User: The target is a SinR-like protein from Enterobacterales.

Target sequence: MARYIITYDLVNRKDYGPLIERIKKYRKWAHPLESVWIVMTDDSATKIRDDLKNCLDNDDKVLVMKTTQGASWSGLNNNVSEWIKNNPAS

Starting nanobody, numbered sequentially: QVQLQESGGGLVQAGGSLRLSCAASGTIDRIDRMGWYRQAPGKERELVAGILSSGYANYADSVKGRFTISRDNAKNTVYLQMNSLKPEDTAVYYCAVSEKDGYGTSEDFDYWGQGTQVTVSS

Here is the predicted structure of the unmutated complex.
């Protein structure tokens, strides 16, 4: 499994529910920041983006990036912090 | 506050079936994910199956093809149909639910039931 950051800008005020539900279909995810998620998957970054685009309008923006092992953070909830520590990049 | 009540556990012979139910009550309008965990003696608690409000389900590899999770959103009830039971499935089974919150993880559940014993004899 690889670890990915997903981040997005949704241009119009709309229901983010379908996008959030699609991200939650990954068995391993964390939601550290409002528009930032971390997932663990065997899927490629391209496949993740394509699957998320099905939940997005043409003017929405999404970035999917595979992470390395190094990470640093401040101000995250304890459960999210522990999740990141327990789910390292491979 | 959400309260969870499991039912349907018991003693069954190997190859048999059981159906677990878990009804959620209280402040239920924010429930998002529902799921089942199990803990066998001397082992860590493990996820068995989870289900989103949309009906999308995932399973532990050890139970794929034998167990089916489902939910009734109108009743805020989650079910686990357990078929082809093996002695290795013997455990206390816990219902768990999470709320729709902004910041969390796939491994967090906000409320837990008290558990129901499932015993599979050979």
């Amino acid at each position: 499994m690889a670890r990915y950051i997903i981040t997005y800008d949704l241009v119009n005020r709309k229901d983010y529910g379908p996008l959030i539900e699609r991200i939650k279909k990954y068995r391993k995810w964390a939601h550290p920041l409002e528009s930032v998620w971390i997932v663990m998957t065997d899927d490629s970054a391209t496949k993740i983006r394509d699957d998320l685009k099905n939940c997005l309008d043409n003017d929405d923006k999404v970035l999917v990036m595979k992470t390395t092992q190094g990470a640093s953070w401040s101000g995250l909830n304890n459960n999210v912090s522990e999740w990141i520590k327990n789910n390292p990049a491979s | 506050q959400v309260q969870l009540q499991e039912s349907g556990g018991g003693l069954v012979q190997a190859g048999g079936s059981l159906r677990l139910s878990c009804a959620a009550s209280g402040t239920i309008d924010r429930i998002d994910r529902m799921g089942w965990y199990r803990q066998a003696p001397g082992k860590e608690r493990e996820l068995v199956a989870g289900i989103l409000s949309s009906g999308y389900a995932n399973y532990a590899d050890s139970v794929k093809g034998r167990f089916t999770i489902s939910r009734d959103n109108a009743k805020n009830t989650v079910y686990l149909q357990m078929n082809s039971l093996k002695p290795e499935d013997t455990a206390v089974y816990y219902c768990a639910v999470s709320e729709k919150d902004g910041y969390g993880t796939s491994e967090d559940f906000d409320y837990w039931g008290q558990g129901t014993q499932v015993t599979v004899s050979s």

Advisor: All structures and effects described here come from computer prediction, not measurement.

User: Is predicted binding worse or better with p.Tyr59His in the binder's CDR2?

Advisor: Neither, so Tyr59 stays. Both rings only graze the target's Arg27, so there seems little to gain or lose.

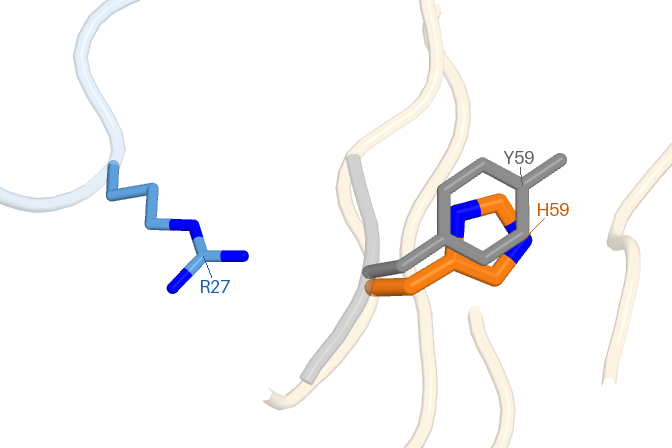
Replacement p.Tyr59His beside target Arg27, with the old side chain gray, the new one orange and target residues blue. Only one of the repeated predictions is pictured each time, with dashes for its possible hydrogen bonds; some don't hold up in repeat predictions, and the text doesn't count them.

User: Would p.Ala57Phe, also in CDR2, be expected to bind less well than the best design so far?

Advisor: Yes, far less well, and it is dropped. Ala57 has no stable target contact, and the variant cannot be placed reliably. The bulky ring may disturb the loop.

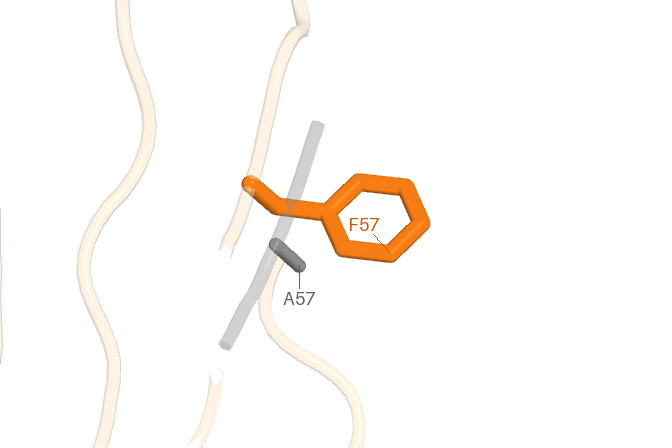
Replacement p.Ala57Phe, with no target residue close enough to show.

User: Tell me what p.Gly104Arg in CDR3 does to predicted affinity.

Advisor: It raises it, making this the best design so far. The backbone hydrogen bond to target His31 remains, and arginine adds packing against target Trp29, which may outweigh binder Gly102 losing its own bond to His31.

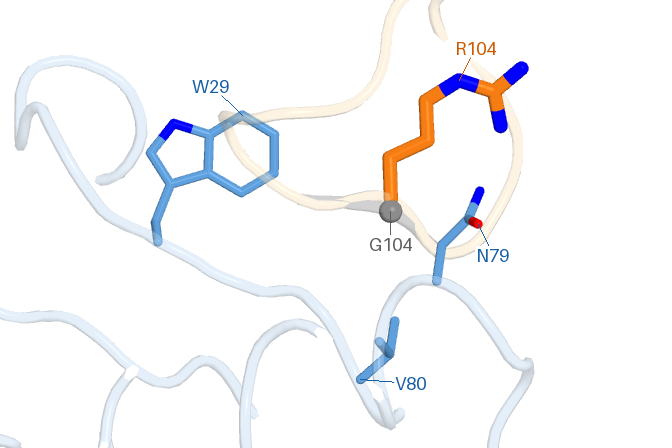
Replacement p.Gly104Arg near target Trp29, Asn79 and Val80.

User: What happens to modelled binding if we add p.Ala57Phe now?

Advisor: It gets much weaker, so Ala57 stays. Neither side chain holds a target contact. Binder Tyr56 gains packing on target Glu21, but binder Asp32 approaches that like charge and binder Arg33 leaves target Trp29, suggesting indirect harm.

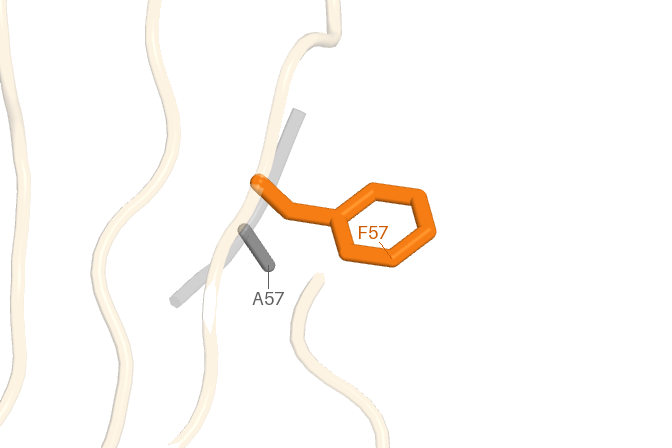
Replacement p.Ala57Phe, with no target residue within drawing range.

User: Is predicted binding worse or better with p.Ser106Ile in CDR3?

Advisor: Far worse, and it is discarded. Ser106 hydrogen-bonds to the backbone of target Arg27 and Trp29, pairs its own backbone with Trp29's, and packs against Lys28 and Trp29. Isoleucine is larger and lacks the hydroxyl, and no dependable pose emerges.

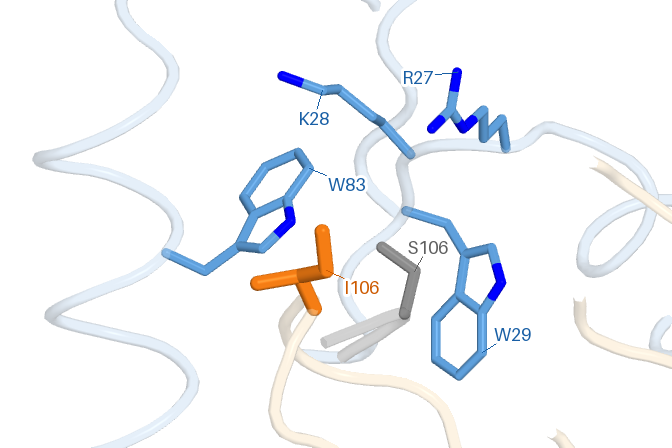
Replacement p.Ser106Ile overlaid on the earlier pose, with target Arg27, Lys28, Trp29 and Trp83.

User: Would p.Tyr56His in CDR2 be expected to bind less well?

Advisor: No, about as well, and Tyr56 is retained. Either flat ring rests against target Lys25.

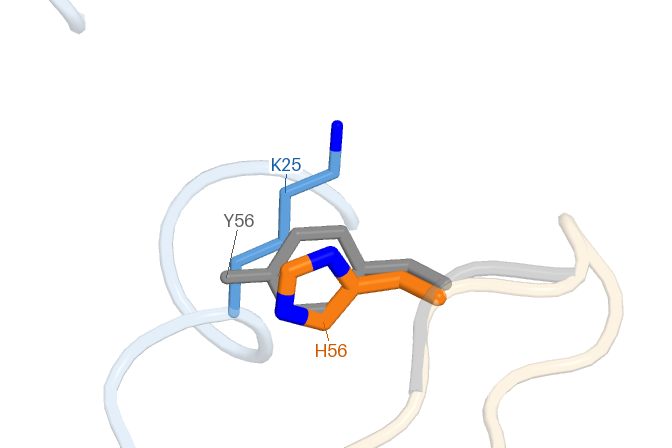
Replacement p.Tyr56His beside target Lys25.

User: Tell me what p.Thr105Ser in CDR3 does to predicted affinity.

Advisor: It lowers it sharply, so Thr105 stays. Threonine packs against target Ala30, Val80 and Trp83, while serine loses Val80. The missing methyl probably leaves this hydrophobic patch underfilled, despite new contacts from binder Asn58 and Ser106.

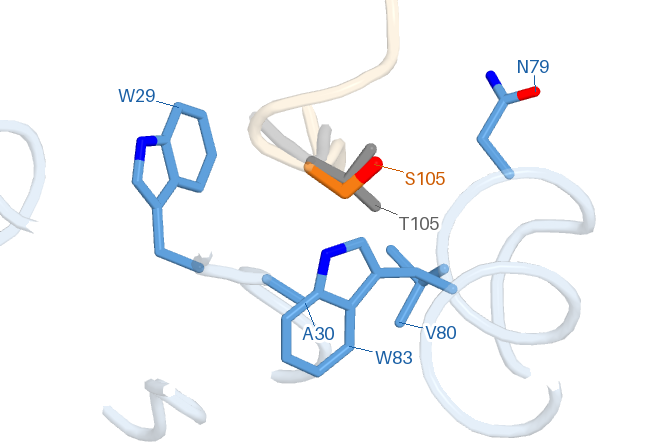
Replacement p.Thr105Ser among target Trp29, Ala30, Asn79, Val80 and Trp83.

User: What happens to modelled binding with p.Ser54Gly in CDR2 plus p.Thr105Val?

Advisor: It gets much weaker, and neither is kept. Ser54 packs on and hydrogen-bonds to target Glu21, whereas glycine offers only a backbone bond. Valine preserves threonine's packing. Binder Glu107 gains a bond to target Trp83, but binder Ser106 loses its bond to target Arg27. This pair alone cannot show which replacement is responsible.

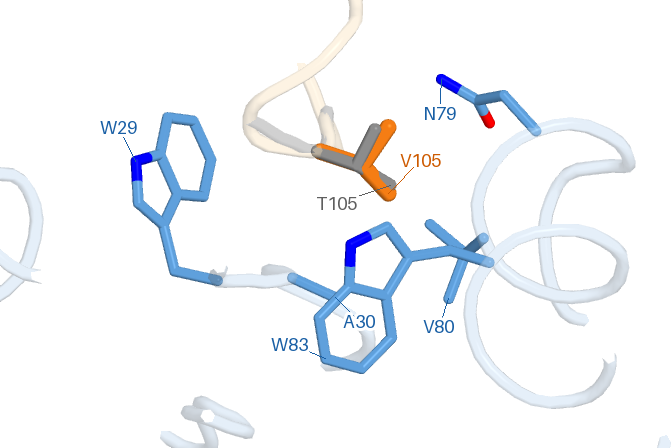
Replacement p.Thr105Val among target Trp29, Ala30, Asn79, Val80 and Trp83.

User: Is predicted binding worse or better with p.Gly102Ile in CDR3?

Advisor: Better, and it becomes the best design so far. Glycine only brushes target His31, while isoleucine packs against His31 and Glu34. Binder Tyr103 gives up its packing there, and binder Asp101 gains a salt bridge to target Lys24 and contact with Trp29. The benefit may come from this wider loop rearrangement.

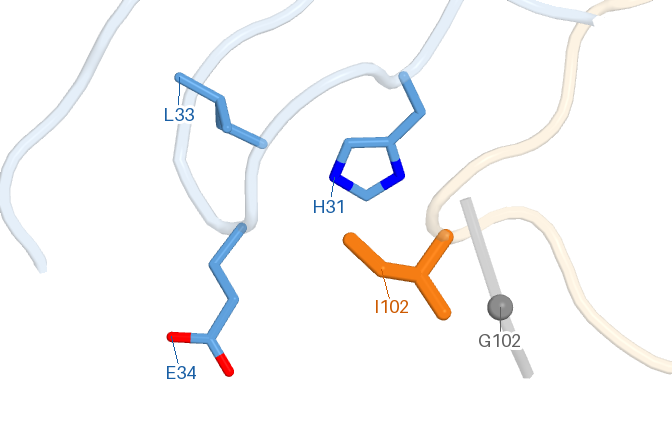
Replacement p.Gly102Ile near target His31, Leu33 and Glu34.

User: Would neighbouring p.Asp101Ser be expected to bind less well?

Advisor: Yes, less well, so Asp101 stays. Here aspartate forms that salt bridge, hydrogen-bonds to target His31 and packs against Lys24, Trp29 and Trp37. Short, uncharged serine keeps none of these, which probably explains the loss.

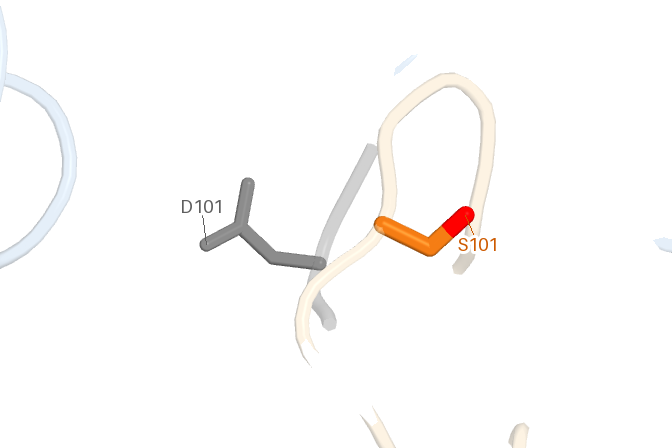
Replacement p.Asp101Ser, with the old binder overlaid on the new pose and no target residue in range.

User: Tell me what p.Tyr56Val with p.Tyr59Pro does to predicted affinity.

Advisor: It lowers it, and both are dropped. Valine still touches target Lys25, and Pro59 gains a backbone hydrogen bond to target Arg27. Despite other new contacts, binder Asp101 loses target Lys24 and Trp29. The two replacements' effects cannot be separated.

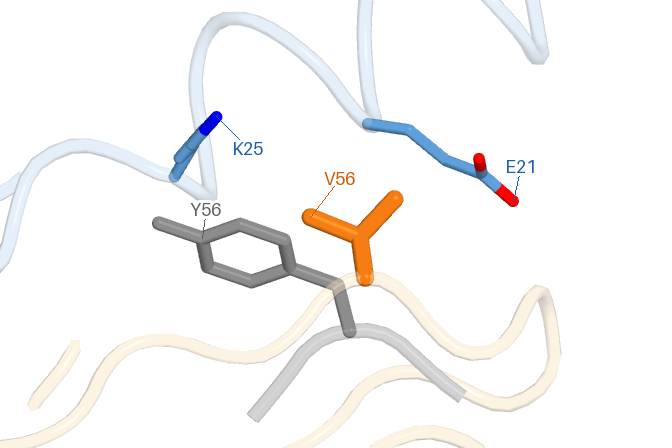
Replacement p.Tyr56Val near target Glu21 and Lys25.

User: What happens to modelled binding if we go with p.Ser106Gly?

Advisor: It gets much weaker, so Ser106 stays. The variant has no reliable pose. Since both smaller and larger residues fare badly, serine's hydroxyl bonds to the target backbone probably matter.

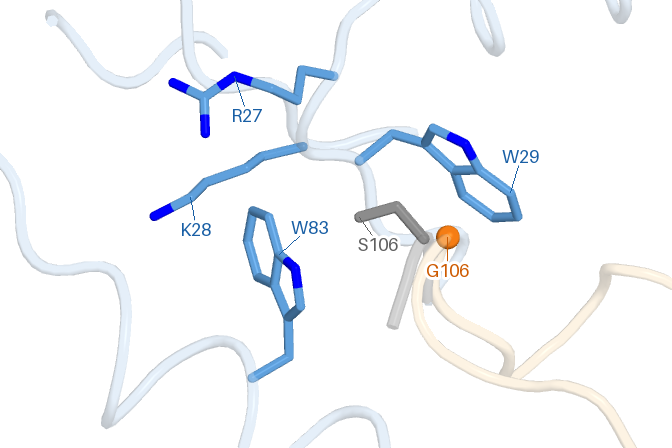
Replacement p.Ser106Gly near target Arg27, Lys28, Trp29 and Trp83.

User: Is predicted binding worse or better with p.Ser54Pro?

Advisor: Worse, and it is set aside. Serine's packing and hydrogen bond with target Glu21 disappear. Proline has neither a hydroxyl nor a backbone NH to offer that carboxylate.

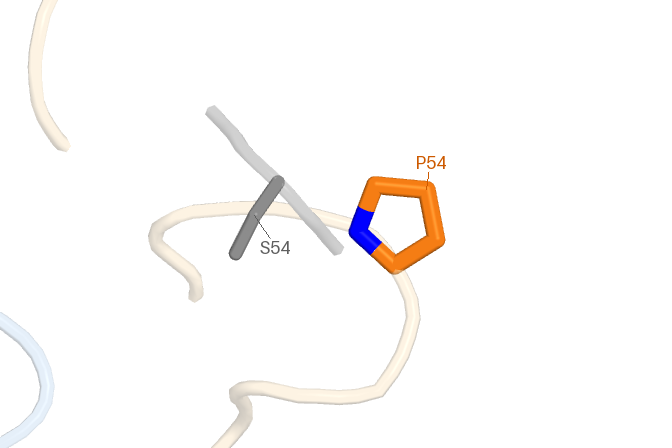
Replacement p.Ser54Pro, with the old binder overlaid on the new pose and no target residue in range.

User: Would p.Leu52Thr in CDR2 with p.Ile102Ala be expected to bind less well?

Advisor: No, better, and both enter the best design so far. Leu52 packs against target Glu21 and Lys24; threonine keeps Lys24 and hydrogen-bonds to Glu21. Binder Ser53 also gains bonds to Glu21, and framework Leu47 reaches target Arg27. Ala102 only skims target His31, and binder Asp101 loses its salt bridge. Extra donors around Glu21 plausibly help, but neither replacement can be credited alone.

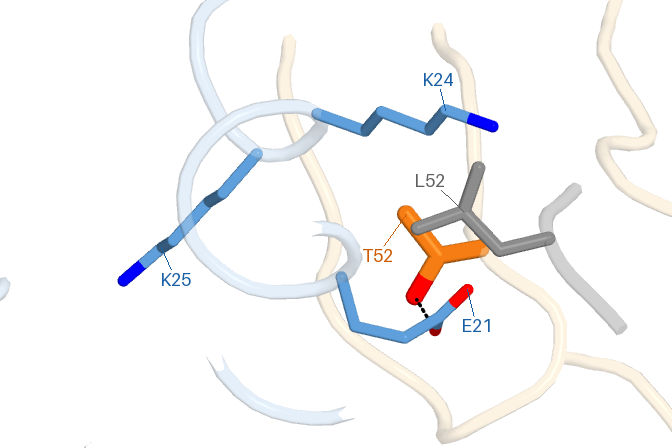
Replacement p.Leu52Thr near target Glu21, Lys24 and Lys25.

User: Tell me what p.Thr105Val alone does to predicted affinity.

Advisor: It leaves it about unchanged, so Thr105 remains. Similarly shaped valine still covers target Ala30, Val80 and Trp83, suggesting that shape matters more than the hydroxyl. That casts suspicion on p.Ser54Gly in the earlier pair, though the surrounding design differs.

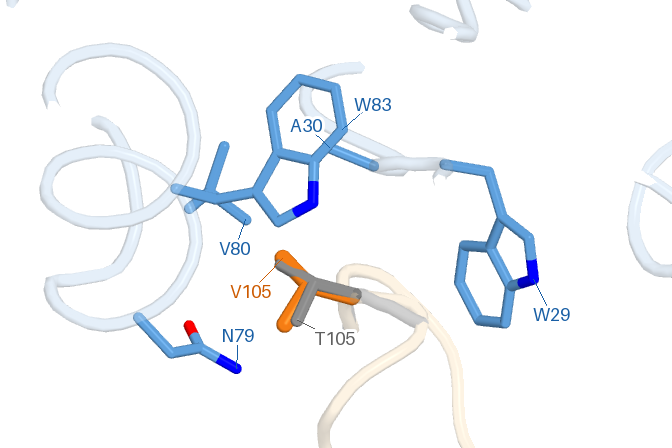
Replacement p.Thr105Val beside target Trp29, Ala30, Asn79, Val80 and Trp83.

User: What happens to modelled binding if we go with p.Arg104Tyr?

Advisor: It gets much weaker, so Arg104 stays. Tyrosine keeps the backbone bond to target His31 and adds packing on Asn77 and Val80. However, binder Tyr103 loses its bond to His31 and its packing on target Leu33 and Glu34. The stiff ring may displace its neighbour.

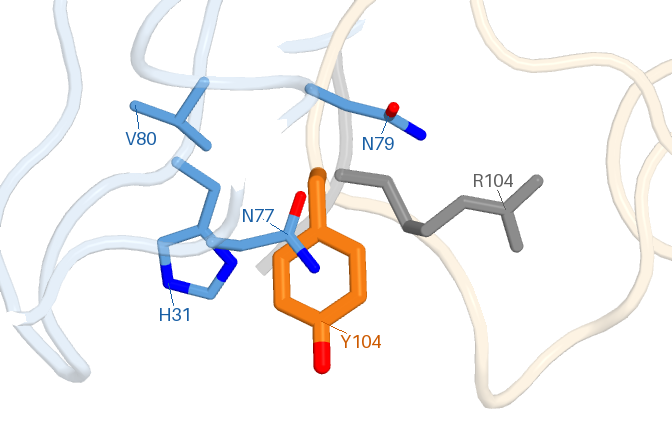
Replacement p.Arg104Tyr near target His31, Asn77, Asn79 and Val80.

User: Is predicted binding worse or better with p.Ser53His in CDR2?

Advisor: Neither, and Ser53 is retained. The side-chain hydrogen bond to target Glu21 goes, but the backbone bond persists and appears sufficient.

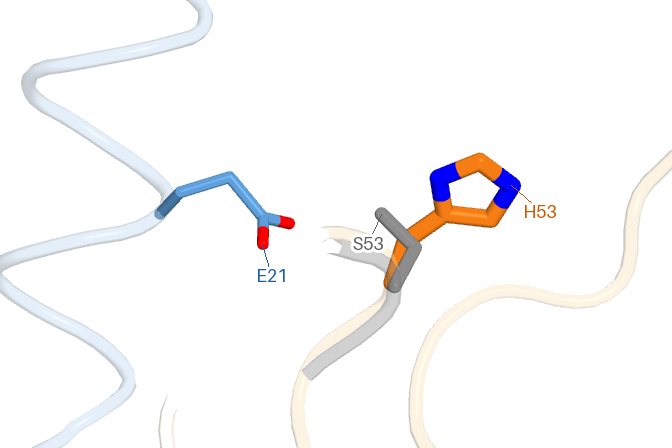
Replacement p.Ser53His beside target Glu21.

User: Would p.Ser106Ile be expected to bind less well in this design?

Advisor: Yes, far less well, and it is dropped. Without serine's bonds to target Arg27 and Trp29, the pose is again uncertain. The intervening gains do not seem to compensate.

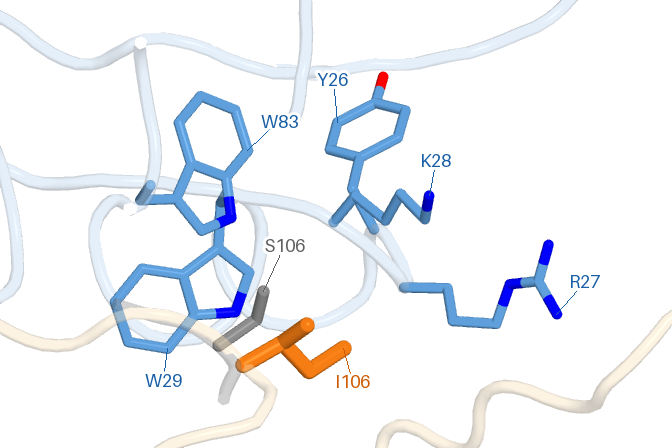
Replacement p.Ser106Ile overlaid on the earlier pose, with target Tyr26, Arg27, Lys28, Trp29 and Trp83.

User: Which design is best overall?

Advisor: The one carrying p.Leu52Thr, p.Gly102Ala and p.Gly104Arg. It is predicted to bind far better than the start, with a confidently modelled interface.

Its sequence: QVQLQESGGGLVQAGGSLRLSCAASGTIDRIDRMGWYRQAPGKERELVAGITSSGYANYADSVKGRFTISRDNAKNTVYLQMNSLKPEDTAVYYCAVSEKDAYRTSEDFDYWGQGTQVTVSS

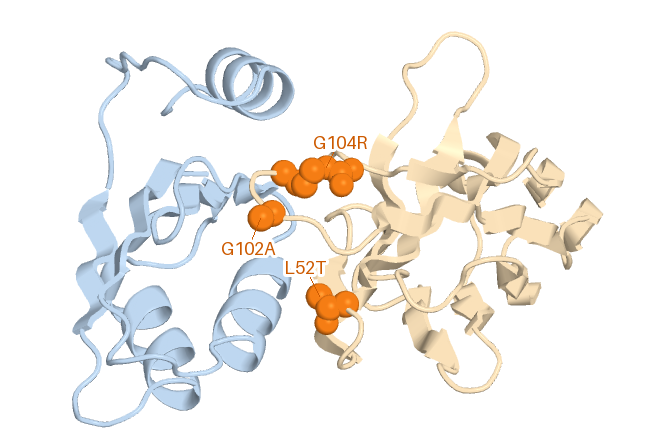
The final complex, with the target pale blue, the binder pale orange and side chains differing from the start as orange spheres.

User: What does this target want from a binder?

Advisor: The predictions favor a CDR3 lying along the target's strand from Lys28 to Ala30 and onward to His31. Binder position 106 wants serine, small and able to hydrogen-bond to the target backbone. Position 105 wants a compact branched side chain, threonine or valine, against target Ala30, Val80 and Trp83. At 104, arginine beats glycine and tyrosine, although its Trp29 contact comes and goes, so the reason is uncertain. Binder Tyr103 covers target His31, Leu33 and Glu34. Isoleucine and alanine at 102 both appear in improved designs, and Asp101 beats serine in the design where it reaches target Lys24.

In CDR2, the predictions favor small hydrogen-bond donors around target Glu21, as Thr52, Ser53 and Ser54 provide. Histidine is tolerated at 53, 56 and 59.

They disfavor glycine or isoleucine at 106, serine at 105, tyrosine at 104, phenylalanine at 57, and proline, possibly also glycine, at 54.